# Substitutions in a minibinder against a Brucella alpha/beta hydrolase

Target, a Brucella alpha/beta hydrolase (possibly one domain): MPATLLIPDYKGSEAGHWQRQWLHDDPSALLVEQDDWHYPVLSDWMHMLEATLAENPGAVLVAHSLGCVLVAHLASRPAAAHVAGALLVAPADAETMARRDSRF

Starting binder: SVEVSVRPDGDVADIRVTVEDGELVFEAESTDVAEELLPLAARALRYMRREEGLAPSVYYARLARPPDGFPVLVVSEDPRVAAVWARVSFRPRR

Modelled complex:
Amino acid sequence: MPATLLIPDYKGSEAGHWQRQWLHDDPSALLVEQDDWHYPVLSDWMHMLEATLAENPGAVLVAHSLGCVLVAHLASRPAAAHVAGALLVAPADAETMARRDSRF
Amino acid sequence: SVEVSVRPDGDVADIRVTVEDGELVFEAESTDVAEELLPLAARALRYMRREEGLAPSVYYARLARPPDGFPVLVVSEDPRVAAVWARVSFRPRR
Repeated sequence: MPATLLIPDYKGSEAGHWQRQWLHDDPSALLVEQDDWHYPVLSDWMHMLEATLAENPGAVLVAHSLGCVLVAHLASRPAAAHVAGALLVAPADAETMARRDSRF
Repeated sequence: SVEVSVRPDGDVADIRVTVEDGELVFEAESTDVAEELLPLAARALRYMRREEGLAPSVYYARLARPPDGFPVLVVSEDPRVAAVWARVSFRPRR
């Protein structure tokens, strides 16, 4: 049974957020944890995603906003071989990406 | 609503998303749409409608199938965002 990995925006998934409802309802869903939700650093976020993927080969990714940027960076890395597919919901626009590029 | 566009090499496809009788309906002209991603998109959109209390609205979905990667389904209320993200190259570094 392949896992569904939920990849939130910065600040994580607040209560009531659609990814939290998904996590609650779906026993195959896992939220990719981060040490610091408010100061995202690409290498840190990638490390946690890759570690989670290594334990869940064949996973499907469901990403929101900044999480979509993380998936874009993942796609060129060896860990992408563990990914069966990705759903990118409301990805960041070009202006938002420009403001975040100093840390991502 | 969006138009479906599919190239023979499995590039980008548009997927029409409408609301019928309170349900999300996904329509594509190609039989090669990744069936496992559409149910996930439907689930996400249902949660978002409950969370935000949105009336029925139009969402734009684009499927990308890069030849040396994994399939990607992009969903956005902004058609320009969906188009841009479906064309993001996920190629290995040269």

All structures were computer models, and effects on binding were predicted from them rather than measured.

## Round 1

The binder received alanine in place of Val81, leucine for Val84 and phenylalanine for Trp85. Val81 had touched target Pro91, while Trp85 had met Cys68, Val69, Leu88, Pro91 and Met97 and hydrogen-bonded to the Ala92 backbone. The set was predicted to be tolerated, without gain. Phe85 kept most of the nonpolar contacts, suggesting that the hydrogen bond was dispensable.

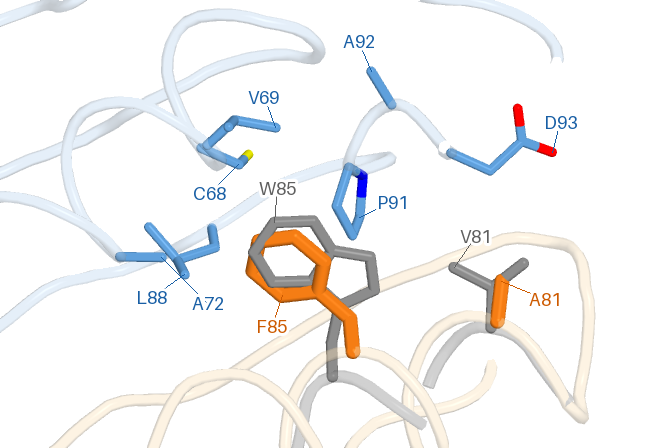
Phe85 and Ala81 near target Cys68, Leu88 and Pro91, with old side chains gray, new ones orange and target residues blue. Here and below, any dashes link polar atoms that lie close in one sampled model; some don't hold up in repeat predictions, and the text doesn't count them.

## Round 2

Alanine replaced binder Arg49, methionine Trp85 and tyrosine Phe90, which had touched target Ala72. The predicted effect was neutral. Tyr90 lost contact, but Met85 still reached target Leu88 and Pro91, which apparently sufficed.

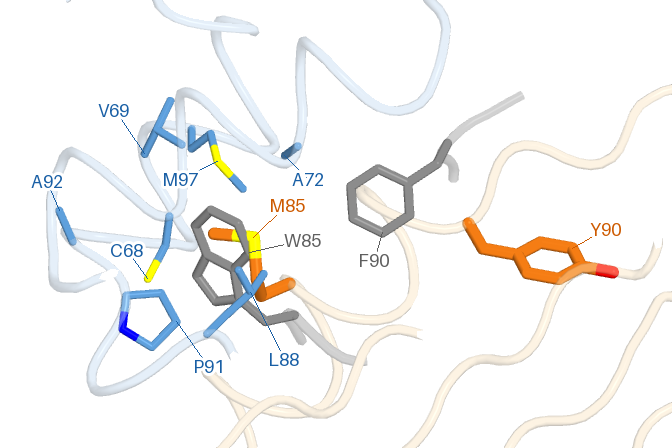
Met85 and Tyr90 with target Ala72, Leu88 and Pro91.

## Round 3

Histidine stood in place of binder Phe70, and phenylalanine in place of both Leu73 and Val75. Phe70 had covered target Val71, Ala75, Ala80, Val83, Gly85 and Ala86; the other two had paired with the target's Ala86–Ala90 strand. The combination was predicted to be severely damaging. Pairing survived, but His70 traded nonpolar coverage for backbone hydrogen bonds to target Val83 and Ala84, possibly a poor exchange.

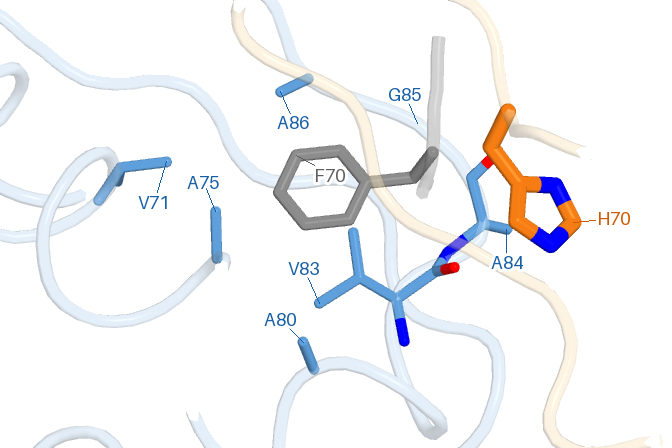
His70 with target Val83, Ala84 and Gly85.

## Round 4

The binder took glutamate for Arg50, methionine for Phe70 and tyrosine for Pro92. Arg50 had grazed target Gln21 and Asp25, and Pro92 Ser76. These substitutions were predicted to be tolerated, leaving the design about level. Met70 retained target Ala75, Val83 and Ala86, so the position seemed not to need a ring.

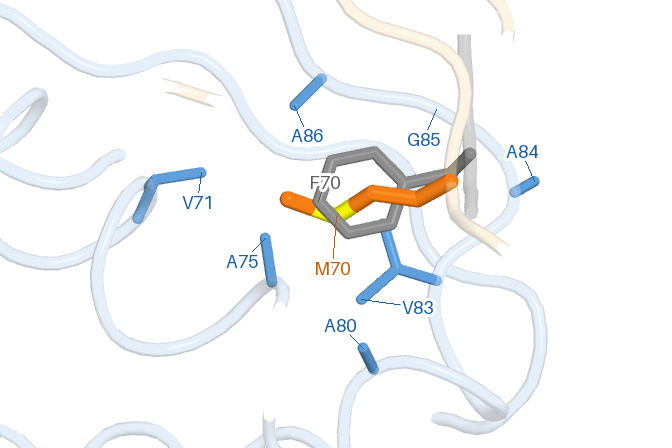
Met70 with target Ala75, Val83 and Ala86.

## Round 5

Glutamine replaced binder Arg43, phenylalanine Leu73 and aspartate Val74. Arg43 had formed a salt bridge with target Asp26, Leu73 had touched Leu87, and Val74 had met Leu88 and Pro91. The predicted result was damaging. The bridge disappeared and Asp74 set a charge against nonpolar target Leu88; either could have been costly.

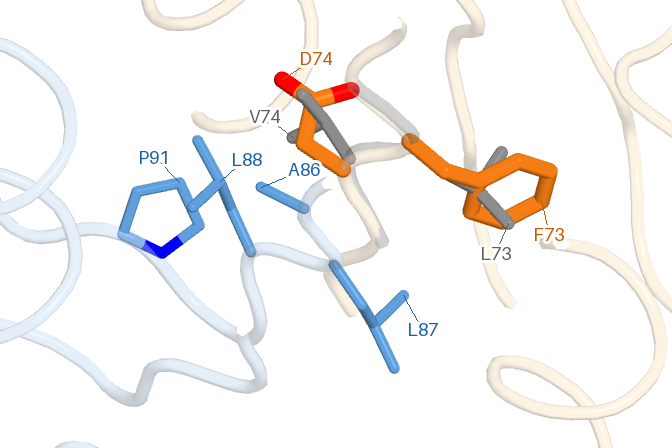
Phe73 and Asp74 with target Leu87, Leu88 and Pro91.

## Round 6

This round put asparagine in place of binder Leu37, serine for Val81 and leucine for Phe90. Leu37 had rested against target Gly85 and Ala86. Together they were predicted to be damaging. Leu90 kept target Ala72, but Asn37 lost contact and Ser81 only brushed Pro91, suggesting that polar groups suited these surfaces poorly.

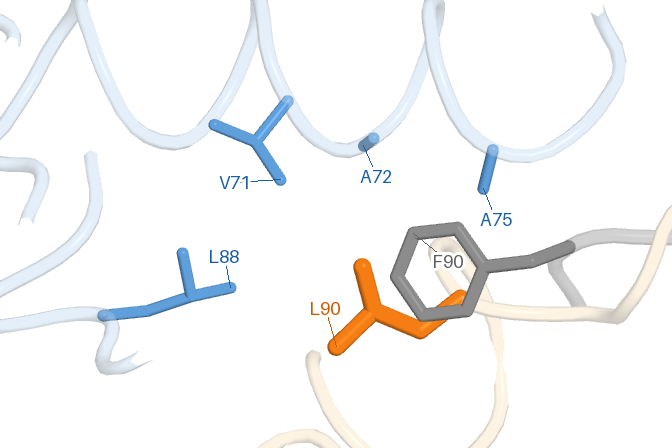
Leu90 with target Val71, Ala72 and Ala75.

## Round 7

Threonine replaced binder Arg43, isoleucine Ala44 and tyrosine Val72. Ala44 had lain against target Trp18 and Trp22, and Val72 against Leu88. The substitutions were predicted to be damaging. Ile44 added target Val62, Leu87 and Val89, and Tyr72 added Ala86, but crowding or the lost Asp26 salt bridge may have outweighed this.

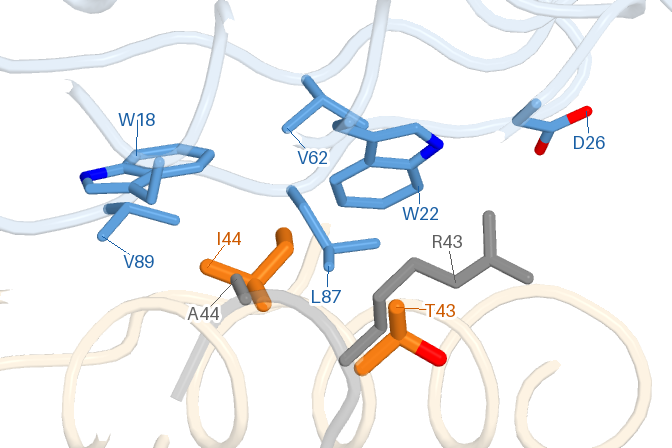
Ile44 and Thr43 with target Trp18, Trp22 and Asp26.

## Round 8

The binder received phenylalanine for Ala44, lysine for Tyr47 and valine for Trp85. Tyr47 had touched target Trp18, Gln21 and Trp22 and hydrogen-bonded to Asp25. A damaging effect was predicted. Lys47 formed a salt bridge with target Asp25 but left Trp18, Phe44 left Trp22, and Val85 reached only Pro91. Reduced nonpolar coverage was a plausible cause.

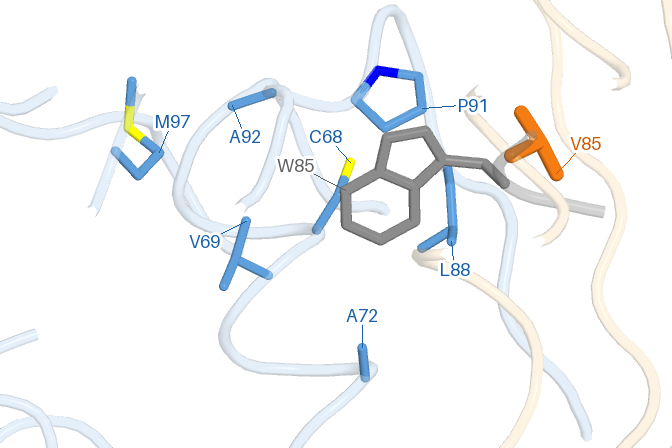
Val85 with target Cys68, Leu88 and Pro91.

## Round 9

Leucine stood in place of binder Tyr47, the partner of target Asp25, while glutamate replaced Arg7 and glycine Asp68, neither in steady contact. The set was predicted to be advantageous and became the running best. Leu47 kept target Trp18, Gln21 and Trp22 without the hydrogen bond. It may have fitted the tryptophans better, although the other substitutions could have contributed.

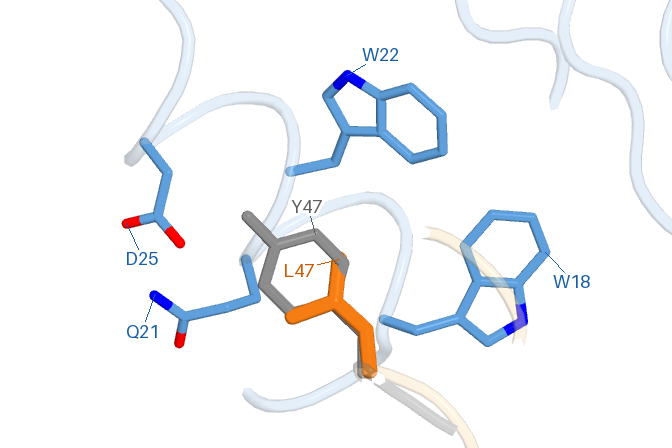
Leu47 with target Trp18, Gln21, Trp22 and Asp25.

## Round 10

Methionine replaced binder Leu37, isoleucine Leu40 and phenylalanine Val74. Leu40 had touched target Trp22 and Val60. The changes were predicted to be tolerated, with the running best unchanged. Met37 and Ile40 gained target Leu87 while Phe74 lost Pro91, perhaps an even trade among nonpolar contacts.

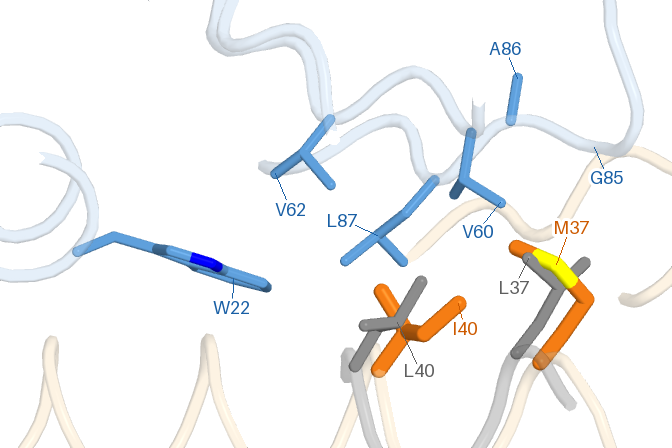
Ile40 and Met37 with target Trp22, Val60 and Leu87.

## Round 11

The binder took leucine for Ala44, tyrosine for Pro71 and isoleucine for Trp85. In the running best these had contacted target Trp18, Gly85 and the patch around Pro91, respectively. The prediction was strongly damaging. Ile85 lost all steady contact and Tyr71 left target Gly85. Leu44 reached further, but its binder neighbors lost contacts, hinting at crowding.

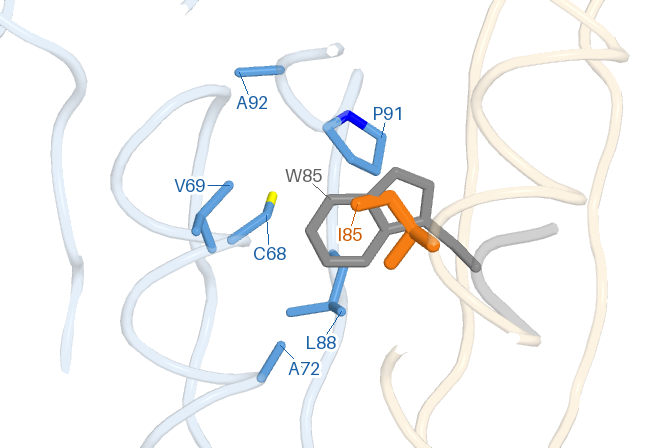
Ile85 with target Cys68, Val69, Leu88 and Pro91.

## Round 12

Arginine replaced binder Ala41, phenylalanine Leu47 and aspartate Pro92. Ala41 had touched target Leu87, and Pro92 had grazed Ala75. This was predicted to be damaging. The binder shifted, Arg41 made no steady contact, and Phe47 met target Trp18 and Val89 but left Trp22. The larger side chains may have displaced the first helix.

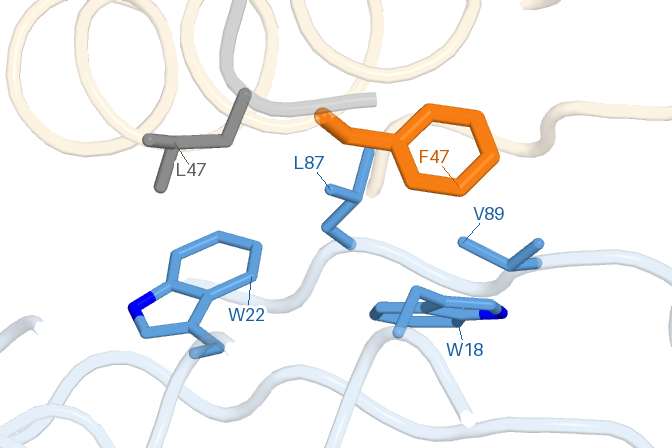
Phe47 with target Trp18, Trp22 and Val89, the old binder overlaid on the new pose.

## Round 13

Phenylalanine stood in place of binder Leu37, glutamate of Arg43 and leucine of Phe90, which by then touched target Val71, Ala72, Ala75 and Leu88. The combination was predicted to be damaging. Phe37 kept leucine's partners, but Leu90 lost contact, and Glu43 gave up the salt bridge and approached target Asp25, probably causing repulsion.

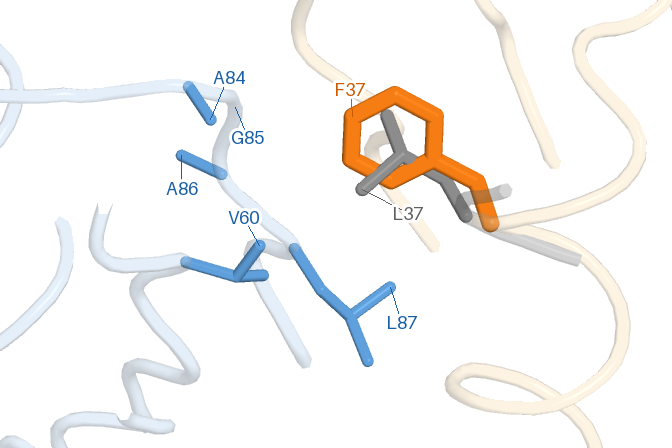
Phe37 with target Gly85, Ala86 and Leu87.

## Round 14

Tyrosine returned in place of binder Leu47, beside the target's tryptophans, with isoleucine for Leu73, next to target Leu87, and alanine for the noncontacting Val84. The predicted effect was damaging. Tyr47 regained its bond to target Asp25 and Ile73 kept leucine's partners, so the contacts did not explain the decline.

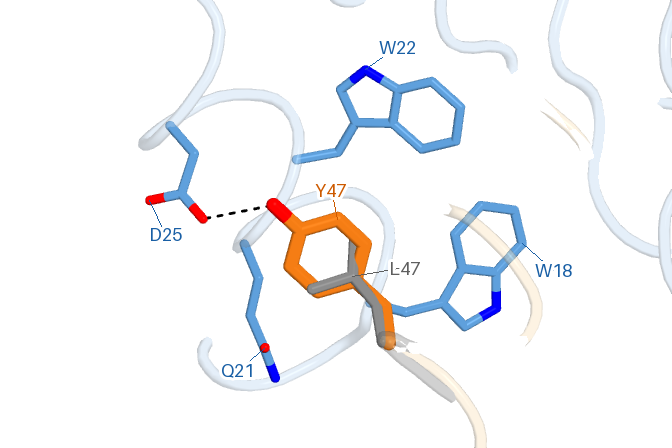
Tyr47 with target Trp18, Trp22 and Asp25.

## Round 15

The binder received isoleucine for Ala44, glutamine for Glu51 and tyrosine for Arg93, which had met target Trp18, His17 and, marginally, Ser76, respectively. They were predicted to be damaging. Ile44 added target Trp22, Leu87 and Val89, and Gln51 added Trp18. Every enlargement at position 44 had accompanied a decline, suggesting limited room.

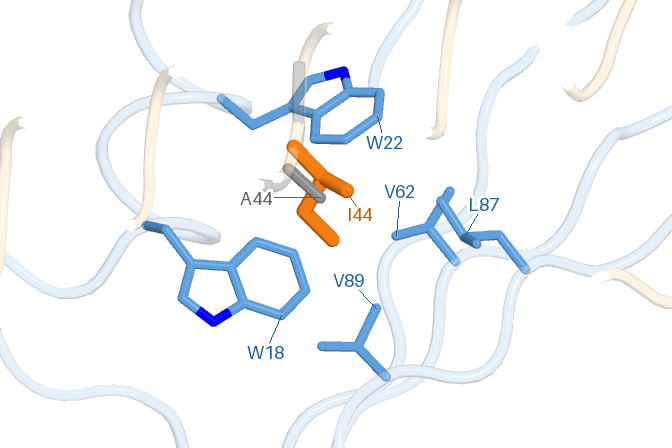
Ile44 with target Trp18, Trp22, Leu87 and Val89.

## Round 16

Phenylalanine replaced binder Leu40, isoleucine Leu73 and isoleucine Ser89. Leu40 had touched target Trp22 and Val60, and Ser89 had skimmed Ala72. A damaging result was predicted. Phe40 added target Thr4, but Ile89 made no steady contact and binder Ala41 lost target Leu87. As in round 14, the branching of Ile73 near its backbone may have fitted poorly.

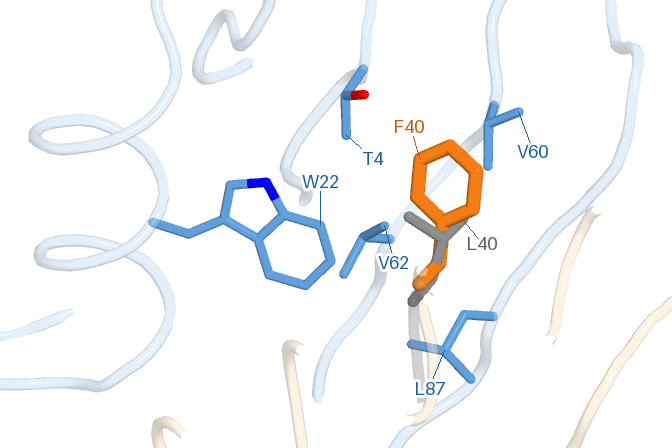
Phe40 with target Thr4, Trp22 and Val60.

## Round 17

The binder took phenylalanine in place of Leu40, isoleucine for Phe70 and methionine for Leu73. Phe70 had covered the patch around target Ala80. The set was predicted to be advantageous and became the running best. Phe40 again reached target Thr4, and Met73 preserved strand pairing. Ile70 lay along target Val83, Ala84 and Gly85, while binder Phe90 gained Ala80 and Val83. This repacking may have helped, though no substitution was tested alone.

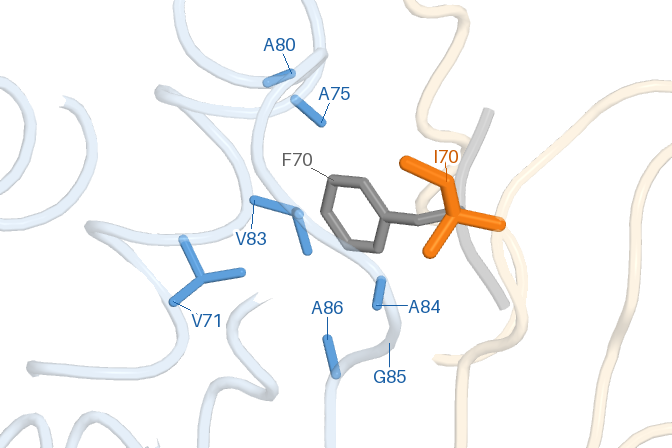
Ile70 with target Val83, Ala84 and Gly85.

## What the predictions favor

The best design carried Glu7, Leu47 and Gly68 from round 9 and Phe40, Ile70 and Met73 from round 17. It was predicted to be greatly advantageous over the start, with a confidently modelled interface.

Final binder: SVEVSVEPDGDVADIRVTVEDGELVFEAESTDVAEELLPFAARALRLMRREEGLAPSVYYARLARPPGGIPVMVVSEDPRVAAVWARVSFRPRR

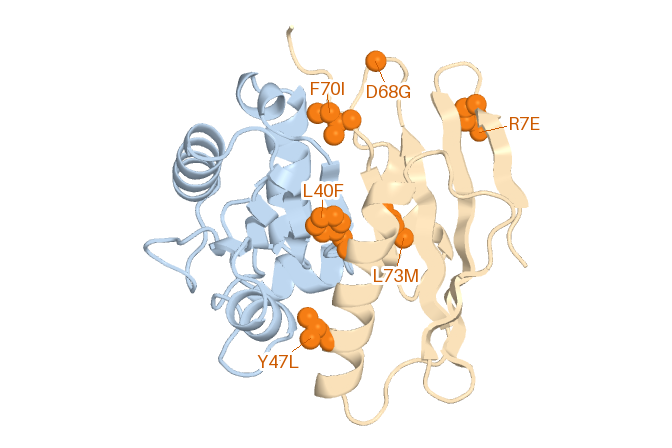
The final complex, with the target pale blue, the binder pale orange and side chains differing from the start as orange spheres.

Because substitutions came in groups, preferences at single positions remain inferences. The predictions favor a largely nonpolar interface built around backbone pairing of binder residues 71, 73 and 75 with target Ala86, Leu88 and Ala90. Leucine or methionine suited position 73, and nonpolar residues suited 70 and 74.

On the binder's first helix, they favor nonpolar residues at 37 and 40, alanine at 41 and 44, leucine at 47 against target Trp18 and Trp22, and arginine at 43 opposite Asp26. Binder position 85 appeared to need a large nonpolar side chain (tryptophan, phenylalanine or methionine) reaching target Pro91, and position 90 an aromatic one.

The predictions argue against enlarging binder positions 41 or 44, removing the positive charge at 43, using isoleucine or phenylalanine at 73 or valine or isoleucine at 85, and placing polar groups at 37, 70 or 74.